# Mutating a nanobody against a MIP18 family-like protein

The target is a bacterial MIP18 family-like domain-containing protein.

Target sequence: MDTVIRNKLAAVLDRVKDPENGMPVSEMGLVAGIKYKDAAHLFEIYFYPAEGAKACCVLLQMNAYSTMEKLIKEEMGKEFPYDKVIFKTA

Starting nanobody, numbered sequentially along the chain: QVQLQESGGGLVQAGGSLRLSCAASGNFLLIAILGWYRQAPGKEREFVAAISYGGRTNYADSVKGRFTISRDNAKNTVYLQMNSLKPEDTAVYYCASGYEYYWGQGTQVTVSS

Predicted structure:
């Protein structure tokens, strides 16, 4: 079960790309990780704090959080149509 | 938060090998990027290697061909296989999440000539 979910999550993070440079979210350093709350049918997607970004400051400047959140949420809905998605700061 | 714990450091002769491990915790189903940085005394911390969840790797030029990064996604654990070690590789090696966002405590690697 967890392996299937993890593979679907990895596929989502690979398919969603920065509109400016085409870099997959999986490689941008934006997403810290993902938790799943089984009872709530809820994915919590954690972003790194913007203030702490030394290595990927250009990526943070080019991507408004709301734009990347919208793109990620759309792809998550395709893979997990019956689950909710929220975004948090790690 | 992601919490990171390194292990596997030590003293080794030049030409030798070491394997570092880093366990990431915090009840995450997935941690997207894990990597390694190092800091020698009196120098700035420098990038060594990173690996995405899907297995894509990136290496500093100084370690290409000698170091191999890998990960076990079920355990949220990242490894650094260091071969052909040189005295210049002597440093505290830090496991990192999201390139430079979160760090472990560090593990000392000392390469004697």
């Amino acid at each position: 079960m967890d392996t299937v979910i993890r593979n679907k999550l990895a596929a989502v993070l690979d398919r969603v790309k920065d509109p400016e440079n085409g870099m997959p979210v999986s490689e941008m350093g934006l997403v810290a990780g993902i938790k799943y709350k089984d009872a709530a049918h809820l994915f919590e997607i954690y972003f790194y704090p913007a203030e702490g970004a030394k290595a990927c400051c250009v990526l943070l400047q080019m991507n408004a959080y709301s734009t990347m959140e919208k793109l990620i949420k759309e792809e998550m809905g395709k893979e997990f149509p019956y689950d909710k998605v929220i975004f948090k700061t790690a | 938060q992601v919490q990171l714990q390194e292990s596997g450091g030590g003293l080794v002769q030049a030409g030798g090998s070491l394997r570092l491990s880093c366990a990431a915790s915090g009840n995450f189903l997935l941690i997207a990027i894990l990597g390694w940085y190092r800091q020698a005394p009196g120098k700035e911390r420098e990038f060594v290697a990173a690996i995405s969840y899907g297995g894509r790797t990136n290496y500093a030029d100084s370690v290409k061909g000698r170091f191999t990064i890998s990960r076990d996604n079920a355990k949220n654990t990242v490894y650094l296989q260091m071969n052909s070690l040189k005295p210049e590789d002597t440093a505290v090696y830090y496991c990192a999440s999201g390139y430079e966002y979160y760090w472990g405590q560090g593990t000392q690697v000392t390469v004697s000539s």

All structures and outcomes here are computed, with no assay behind them.

## 1. F28Q and Y101V

Binder Phe28, in CDR1, lies against the target's Gly33, Ile34, Lys35 and Tyr46. Binder Tyr101, in CDR3, contacts target Tyr48, Pro49, Gly52 and Ala53 and hydrogen-bonds to the Pro49 backbone. Replacing them with glutamine and valine is predicted to be damaging, and the starting design remains the running best. No reliable complex emerges. Losing two aromatic rings probably costs packing, but their effects cannot be separated.

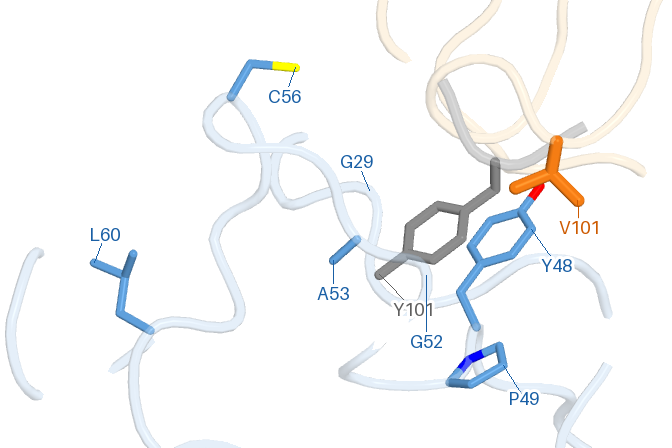
Y101V beside target Tyr48, Pro49, Gly52 and Ala53, with the old side chain in gray, the new one in orange and target residues in blue. These views use one predicted model apiece and draw its polar contacts as dashes; the discussion ignores those that don't recur across predictions.

## 2. Y101S

Serine alone replaces binder Tyr101, whose side chain spans target Tyr48 to Ala53. The calculation disfavors this mutant and cannot place it with confidence. In the starting design, the long tyrosine apparently supplies support that a short serine does not.

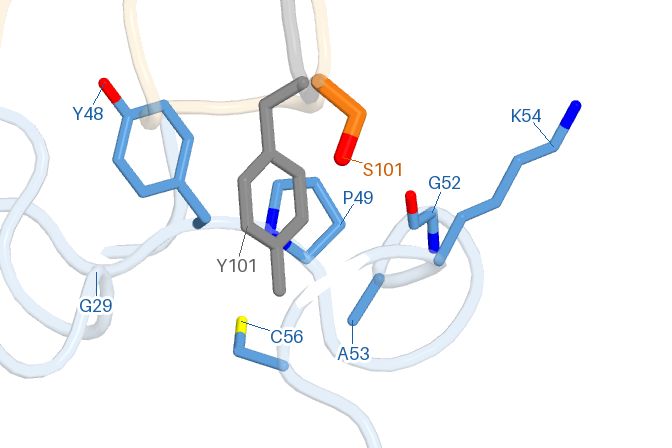
Y101S laid onto the earlier design's pose, near target Tyr48, Pro49, Gly52 and Ala53.

## 3. A32S and G98M

Binder Ala32, in CDR1, makes a backbone hydrogen bond with the target's own Ala32, while the backbone of Gly98, in CDR3, bonds to target Tyr48. Changing them to serine and methionine gives a predicted loss, with no dependable pose. Methionine may crowd a site occupied by glycine, although the serine could also contribute.

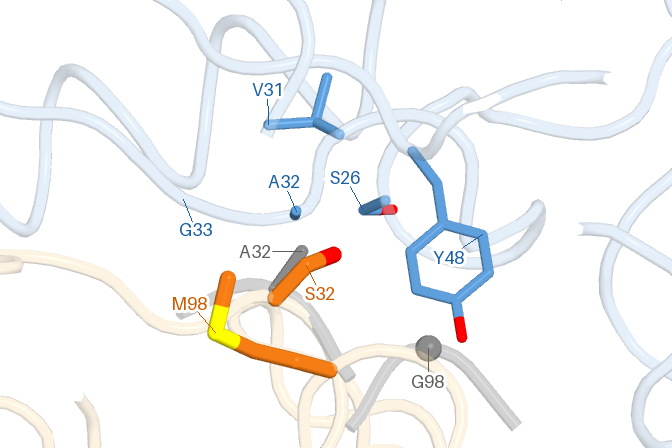
G98M and A32S with target Ser26, Val31, Ala32, Gly33 and Tyr48.

## 4. F28Y

This mutation adds a hydroxyl to binder Phe28, the ring resting on target Gly33 to Lys35 and Tyr46. It is predicted to be tolerated, leaving the running best unchanged. Tyrosine touches the same residues, which suggests that the ring does the work and the hydroxyl adds little.

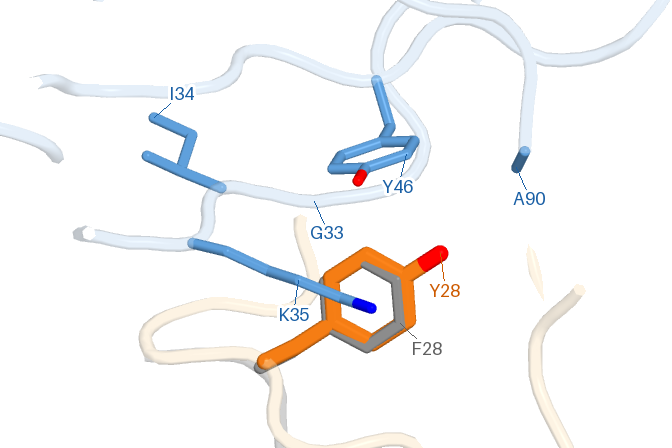
F28Y against target Gly33, Ile34, Lys35 and Tyr46.

## 5. G98T

Threonine replaces binder Gly98, whose backbone hydrogen-bonds to target Tyr48. The result is a predicted loss, and the binder's placement becomes uncertain. Together with the methionine mutant, this suggests that position 98 has little room for a side chain or needs a backbone shape that glycine adopts most easily.

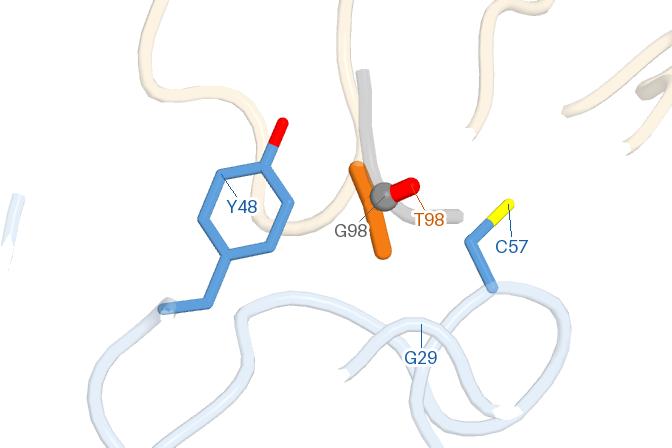
G98T near target Gly29, Tyr48 and Cys57.

## 6. S52K

Binder Ser52, in CDR2, only grazes target Ser26 and here becomes lysine. The calculation is indifferent, so serine stays. Lysine reaches target Glu27, and binder Tyr99 gains contact with target Cys56. Although lysine and glutamate carry opposite charges, the model shows packing without a salt bridge, which may explain the lack of benefit.

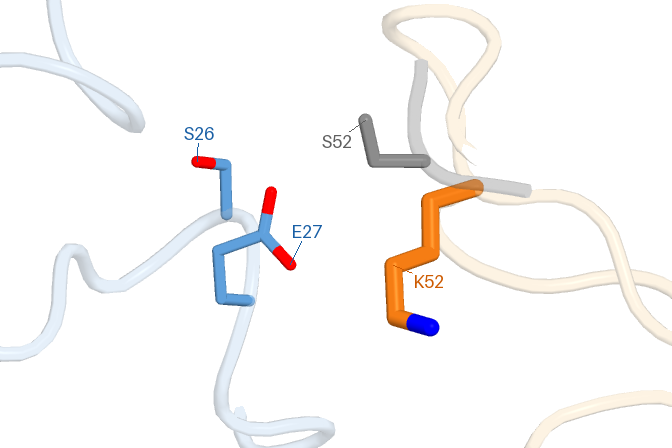
S52K beside target Ser26 and Glu27.

## 7. F28Q and I33R

Glutamine replaces binder Phe28 on the target's Gly33 to Lys35 strand, and arginine replaces Ile33, a CDR1 residue touching target Ser26. This pair is disfavored by the calculation, which finds no convincing complex. Both mutations trade a nonpolar side chain for a flexible polar one, and either could weaken the packing.

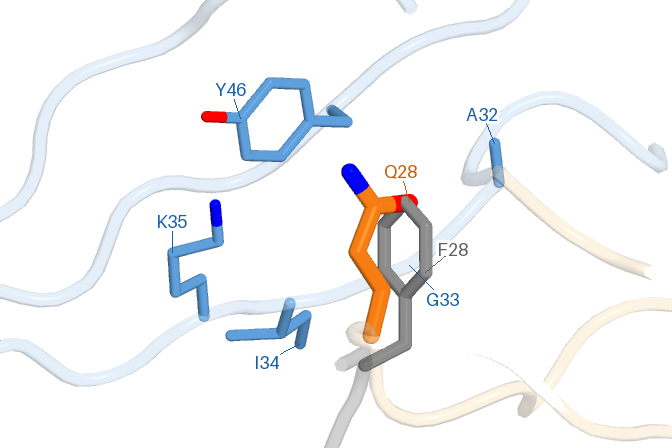
F28Q with target Ala32, Gly33, Ile34, Lys35 and Tyr46.

## 8. F28T and Y101I

Binder Phe28 and Tyr101, which cover the target's Gly33 to Lys35 strand and its Tyr48 to Ala53 patch, become threonine and isoleucine. A predicted loss follows, with the pose unresolved. These branched side chains may fit poorly where flat rings lay, though neither is tested alone.

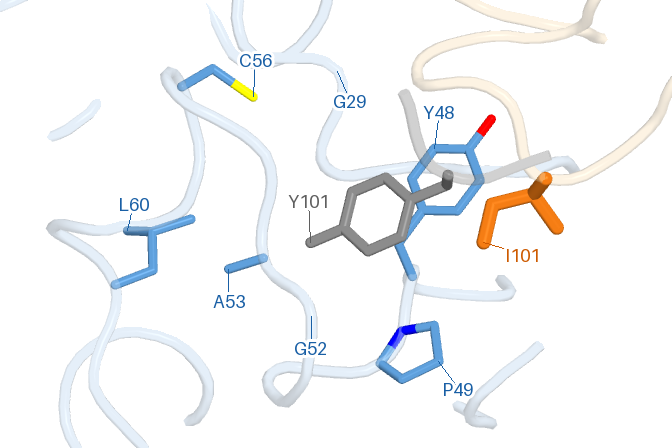
Y101I near target Tyr48, Pro49, Gly52 and Ala53.

## 9. S97K and Y99L

In the binder's CDR3, Ser97 hydrogen-bonds to target Tyr48, and Tyr99 to the backbone of target Glu27. Substituting lysine and leucine is predicted to be damaging. The model offers no trustworthy arrangement, but both hydroxyls are gone, so the loss of either hydrogen bond is a plausible cause.

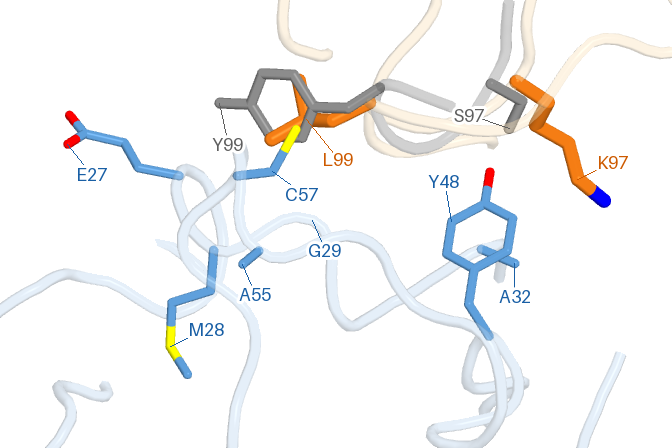
Y99L and S97K among target Glu27, Met28, Gly29, Tyr48 and Ala55.

## 10. G26D

Aspartate replaces binder Gly26, a CDR1 residue whose backbone bonds to target Lys35. The mutation is predicted to be neutral and is not kept. Asp26 makes no lasting target contact, while binder Tyr99 picks up target Cys56. The Gly26 hydrogen bond therefore seems dispensable.

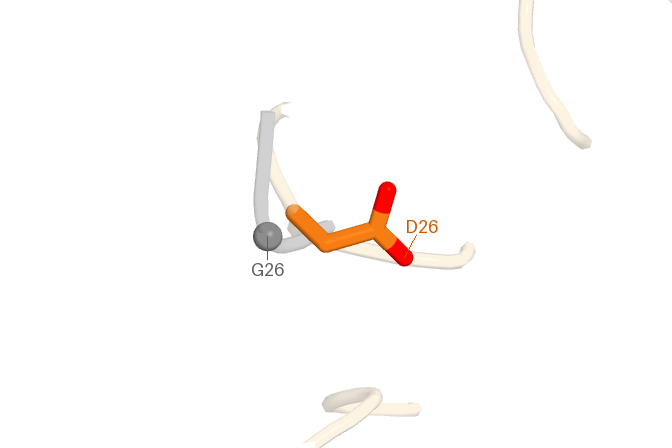
G26D, with no target residue close enough to be drawn.

## 11. F28L and Y101F

Leucine replaces binder Phe28 against the target strand and Tyr46, while phenylalanine replaces Tyr101, which bonds to the target's Pro49 backbone. The calculation disfavors the combination and yields no secure pose. Both positions stay hydrophobic, so that property alone seems insufficient. The missing ring at 28, the missing hydroxyl at 101, or both could be responsible.

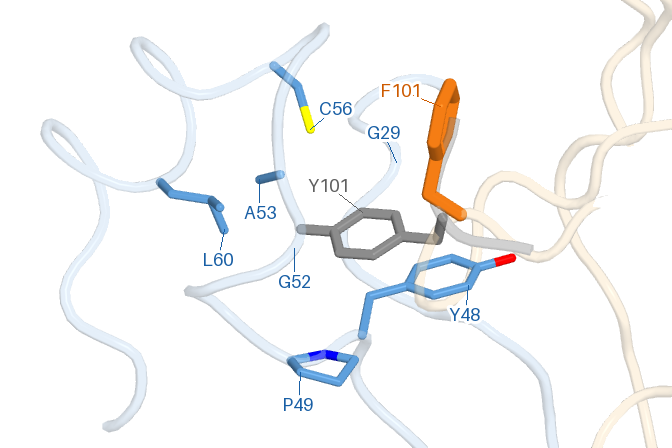
Y101F laid onto the earlier design's pose, beside target Tyr48, Pro49, Gly52 and Ala53.

## 12. E100G

Binder Glu100, in CDR3, makes only glancing contact with target Lys54. Changing it to glycine produces a large predicted gain, and this mutant becomes the running best. Gly100 has no persistent target contact, so the contacts do not explain the result. Glycine may let the loop settle more comfortably, or removing the charge may spare it an unfavorable environment.

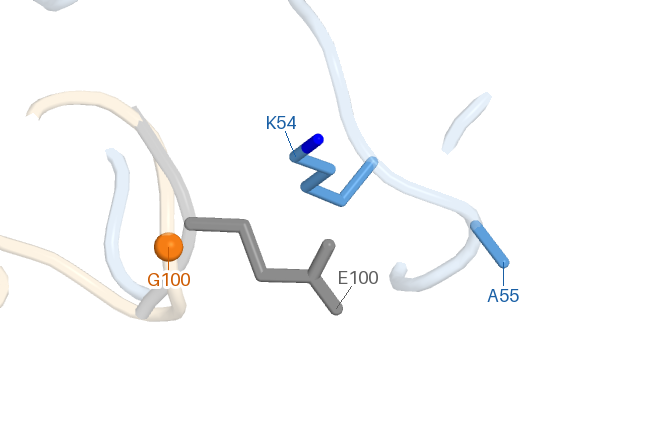
E100G near target Lys54 and Ala55.

## 13. L29F

With E100G carried forward, phenylalanine replaces binder Leu29 in CDR1. The leucine contacts target Arg6 and Leu9, and its backbone hydrogen-bonds to Arg6 and Ile34. The larger residue is predicted to be tolerated but is not adopted. It touches target Asp2, Ile5, Arg6, Leu9 and Tyr36, and binder Leu30 gains contact with Ile34. The backbone bond to Ile34 survives, while the one to Arg6 disappears, perhaps offsetting the wider packing.

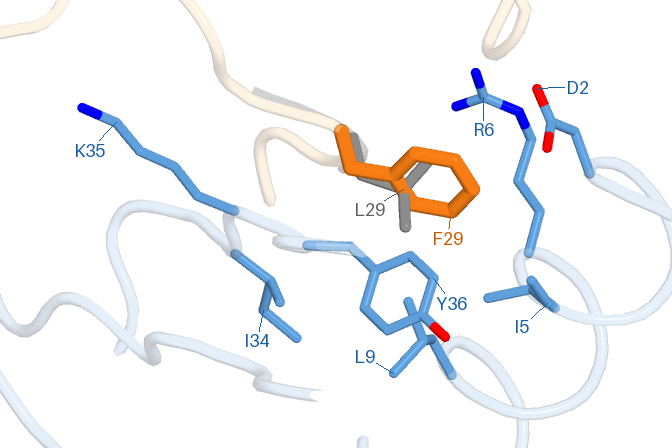
L29F among target Asp2, Ile5, Arg6, Leu9, Ile34 and Tyr36.

## 14. F28G

Glycine removes the side chain of binder Phe28 from target Gly33, Ile34, Lys35 and Tyr46. The predicted loss is large. Gly28 merely brushes Ile34 and Lys35, binder Gly26 loses its bond to Lys35, and Leu29 loses both its bond to Arg6 and its contact with Leu9. New packing by binder Ile31 and Ala32 does not compensate. This single mutation suggests that the ring both covers the target strand and steadies the neighboring part of CDR1.

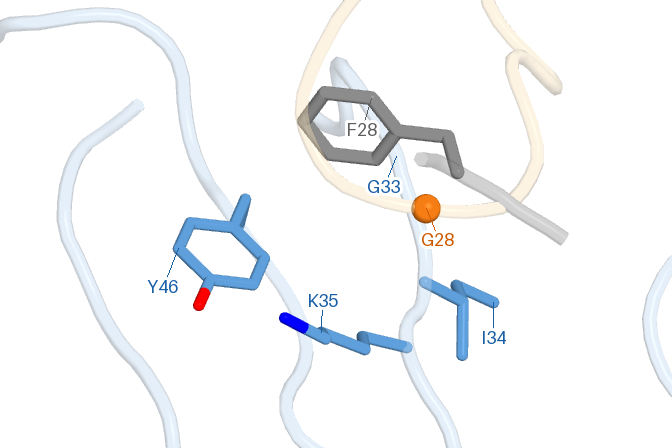
F28G beside target Gly33, Ile34, Lys35 and Tyr46.

## 15. A32V and Y101S

Valine replaces binder Ala32, which bonds through its backbone to target Ala32. Serine replaces Tyr101, which in the running best contacts target Tyr48, Gly52 and Ala53. The pair is predicted to be advantageous and joins E100G in the new running best.

Val32 keeps the backbone bond and adds packing against target Ser26, Val31 and Ala32, plausibly filling space that alanine left empty. Ser101 touches Tyr48 and Gly52 and hydrogen-bonds to the Gly52 backbone. Binder Tyr99 gains target Ala55, while Leu30 loses Leu9.

Y101S was disfavored in the starting design, so its effect may depend on Gly100, Val32 or both. It could also still carry a cost that valine outweighs, and neither mutation can be credited alone.

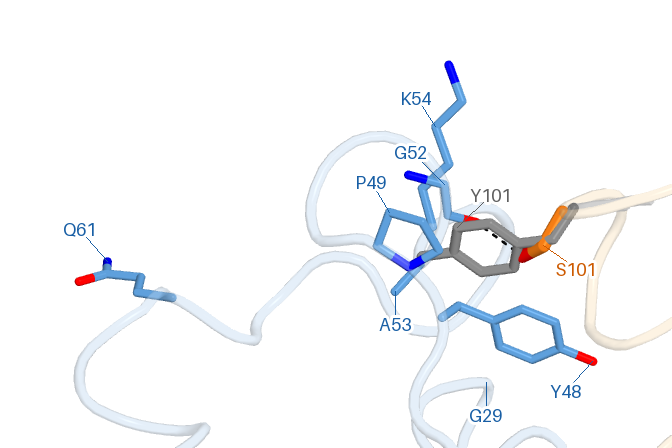
Y101S near target Tyr48, Pro49, Gly52 and Ala53.

## 16. L29D and Y53F

Aspartate replaces binder Leu29, which now contacts target Asp2, Arg6 and Leu9. Phenylalanine replaces Tyr53, a CDR2 residue resting on target Arg6 and Ala10. The calculation finds little difference, and the running best stands.

Asp29 leaves the leucine's partners for target Met1, a salt bridge with Lys35 and a hydrogen bond to the Tyr36 backbone, while keeping its backbone bond to Ile34. Phe53 extends its packing to Leu9 and Leu13. Binder Phe28 exchanges Ile34 and Lys35 for target Ala32 and Ala90, and Gly26 loses its bond. These gains and losses may roughly cancel.

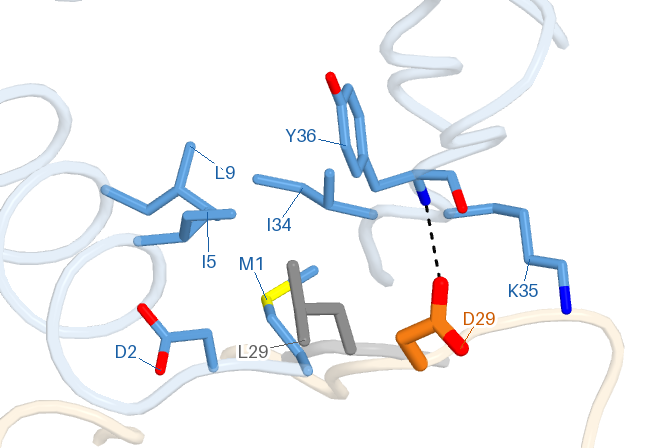
L29D with target Met1, Ile34, Lys35 and Tyr36.

## 17. F28E and S97D

Acidic residues replace binder Phe28, on the target's Gly33 to Lys35 strand, and Ser97, which hydrogen-bonds to target Tyr48. This mutant is predicted to be severely damaging, and the pose shifts. Glu28 makes a backbone bond with target Tyr36 but has none of the ring's packing, while Asp97 scarcely reaches Tyr48. Binder Leu29 moves from Arg6 onto Gly33 and Ile34. The outcome fits the importance of the ring seen with F28G, though the aspartate may share the blame.

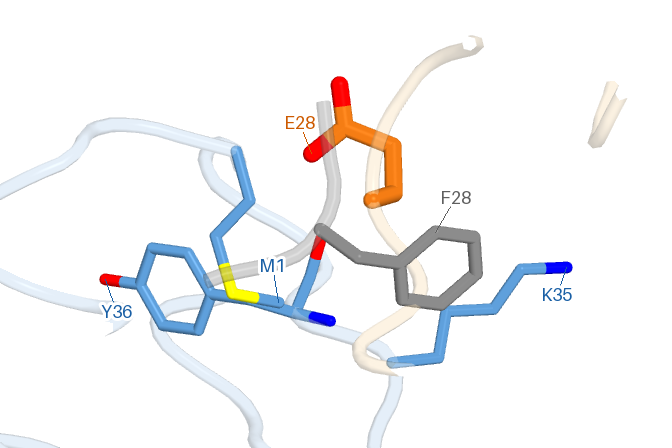
F28E near target Met1, Lys35 and Tyr36, with the old binder laid onto the new pose.

## 18. Y99D

Binder Tyr99 hydrogen-bonds to the target's Glu27 backbone and now lies against Gly29, Lys54, Ala55 and Cys56. Exchanging it for aspartate brings a large predicted loss, with no credible pose. Aspartate is probably too short to preserve these interactions, and it would put a charge where an aromatic ring was packed.

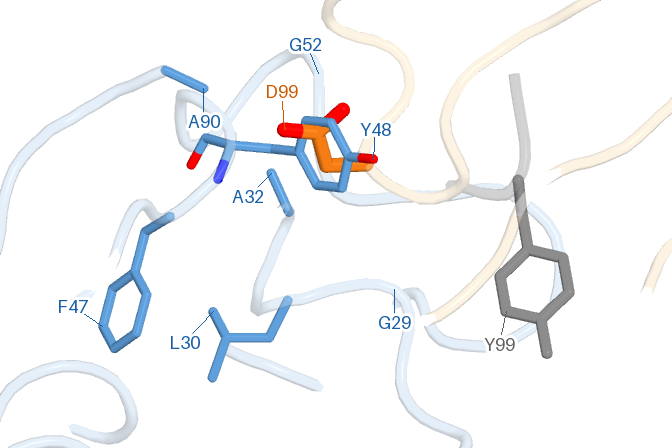
Y99D laid onto the earlier design's pose, with target Gly29, Leu30, Ala32, Phe47 and Tyr48.

## 19. L30I

Isoleucine replaces binder Leu30, a CDR1 residue whose remaining steady contact is a backbone bond with target Ile34. The swap is predicted to be tolerated, and leucine stays. Ile30 keeps that bond and reaches target Leu9 and Leu13, while binder Tyr99 loses Ala55. Either branched hydrophobic side chain seems adequate here.

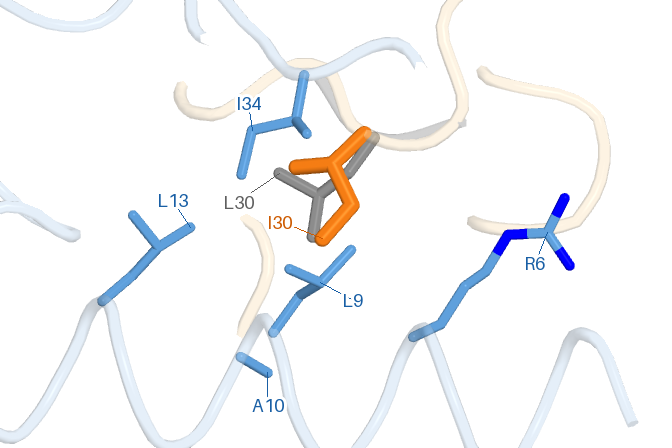
L30I beside target Leu9, Leu13 and Ile34.

## The final design

The best design overall is mutant 15, which carries A32V, E100G and Y101S. It shows a large predicted gain over the starting nanobody, and its interface is modelled with confidence.

Final sequence: QVQLQESGGGLVQAGGSLRLSCAASGNFLLIVILGWYRQAPGKEREFVAAISYGGRTNYADSVKGRFTISRDNAKNTVYLQMNSLKPEDTAVYYCASGYGSYWGQGTQVTVSS

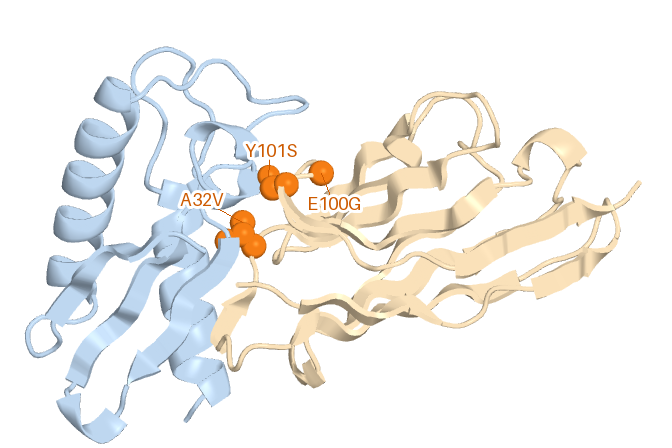
The whole final complex, with the target in pale blue, the binder in pale orange and side chains that differ from the start as orange spheres.

## What this target wants from a binder

The predictions favor a CDR1 that pairs with the target's exposed strand, through backbone bonds from binder positions 29 and 30 to Ile34 and from position 32 to target Ala32. An aromatic ring at binder position 28, phenylalanine or tyrosine, appears to anchor this arrangement. Valine at 32 adds nonpolar packing, although it is tested only alongside Ser101.

In CDR3, the predictions favor Ser97 and Gly98 bonding to target Tyr48, and Tyr99 reaching the Glu27 backbone while packing on Gly29 and Lys54 to Cys56. Glycine at binder position 100 gives the clearest single gain despite making no steady contact. Position 101 depends on context, with serine accepted in the company of Gly100 and Val32. Binder Tyr102 on target Tyr48 and Ala90, and Arg56 in a salt bridge with Glu27, also contribute contacts but are never varied.

Binder positions 26, 29, 30, 52 and 53 accept the substitutions tried, yet extra contacts there bring no clear predicted benefit. The calculations argue most directly against removing the ring at 28, adding bulk at 98 and putting a short acidic side chain at 99.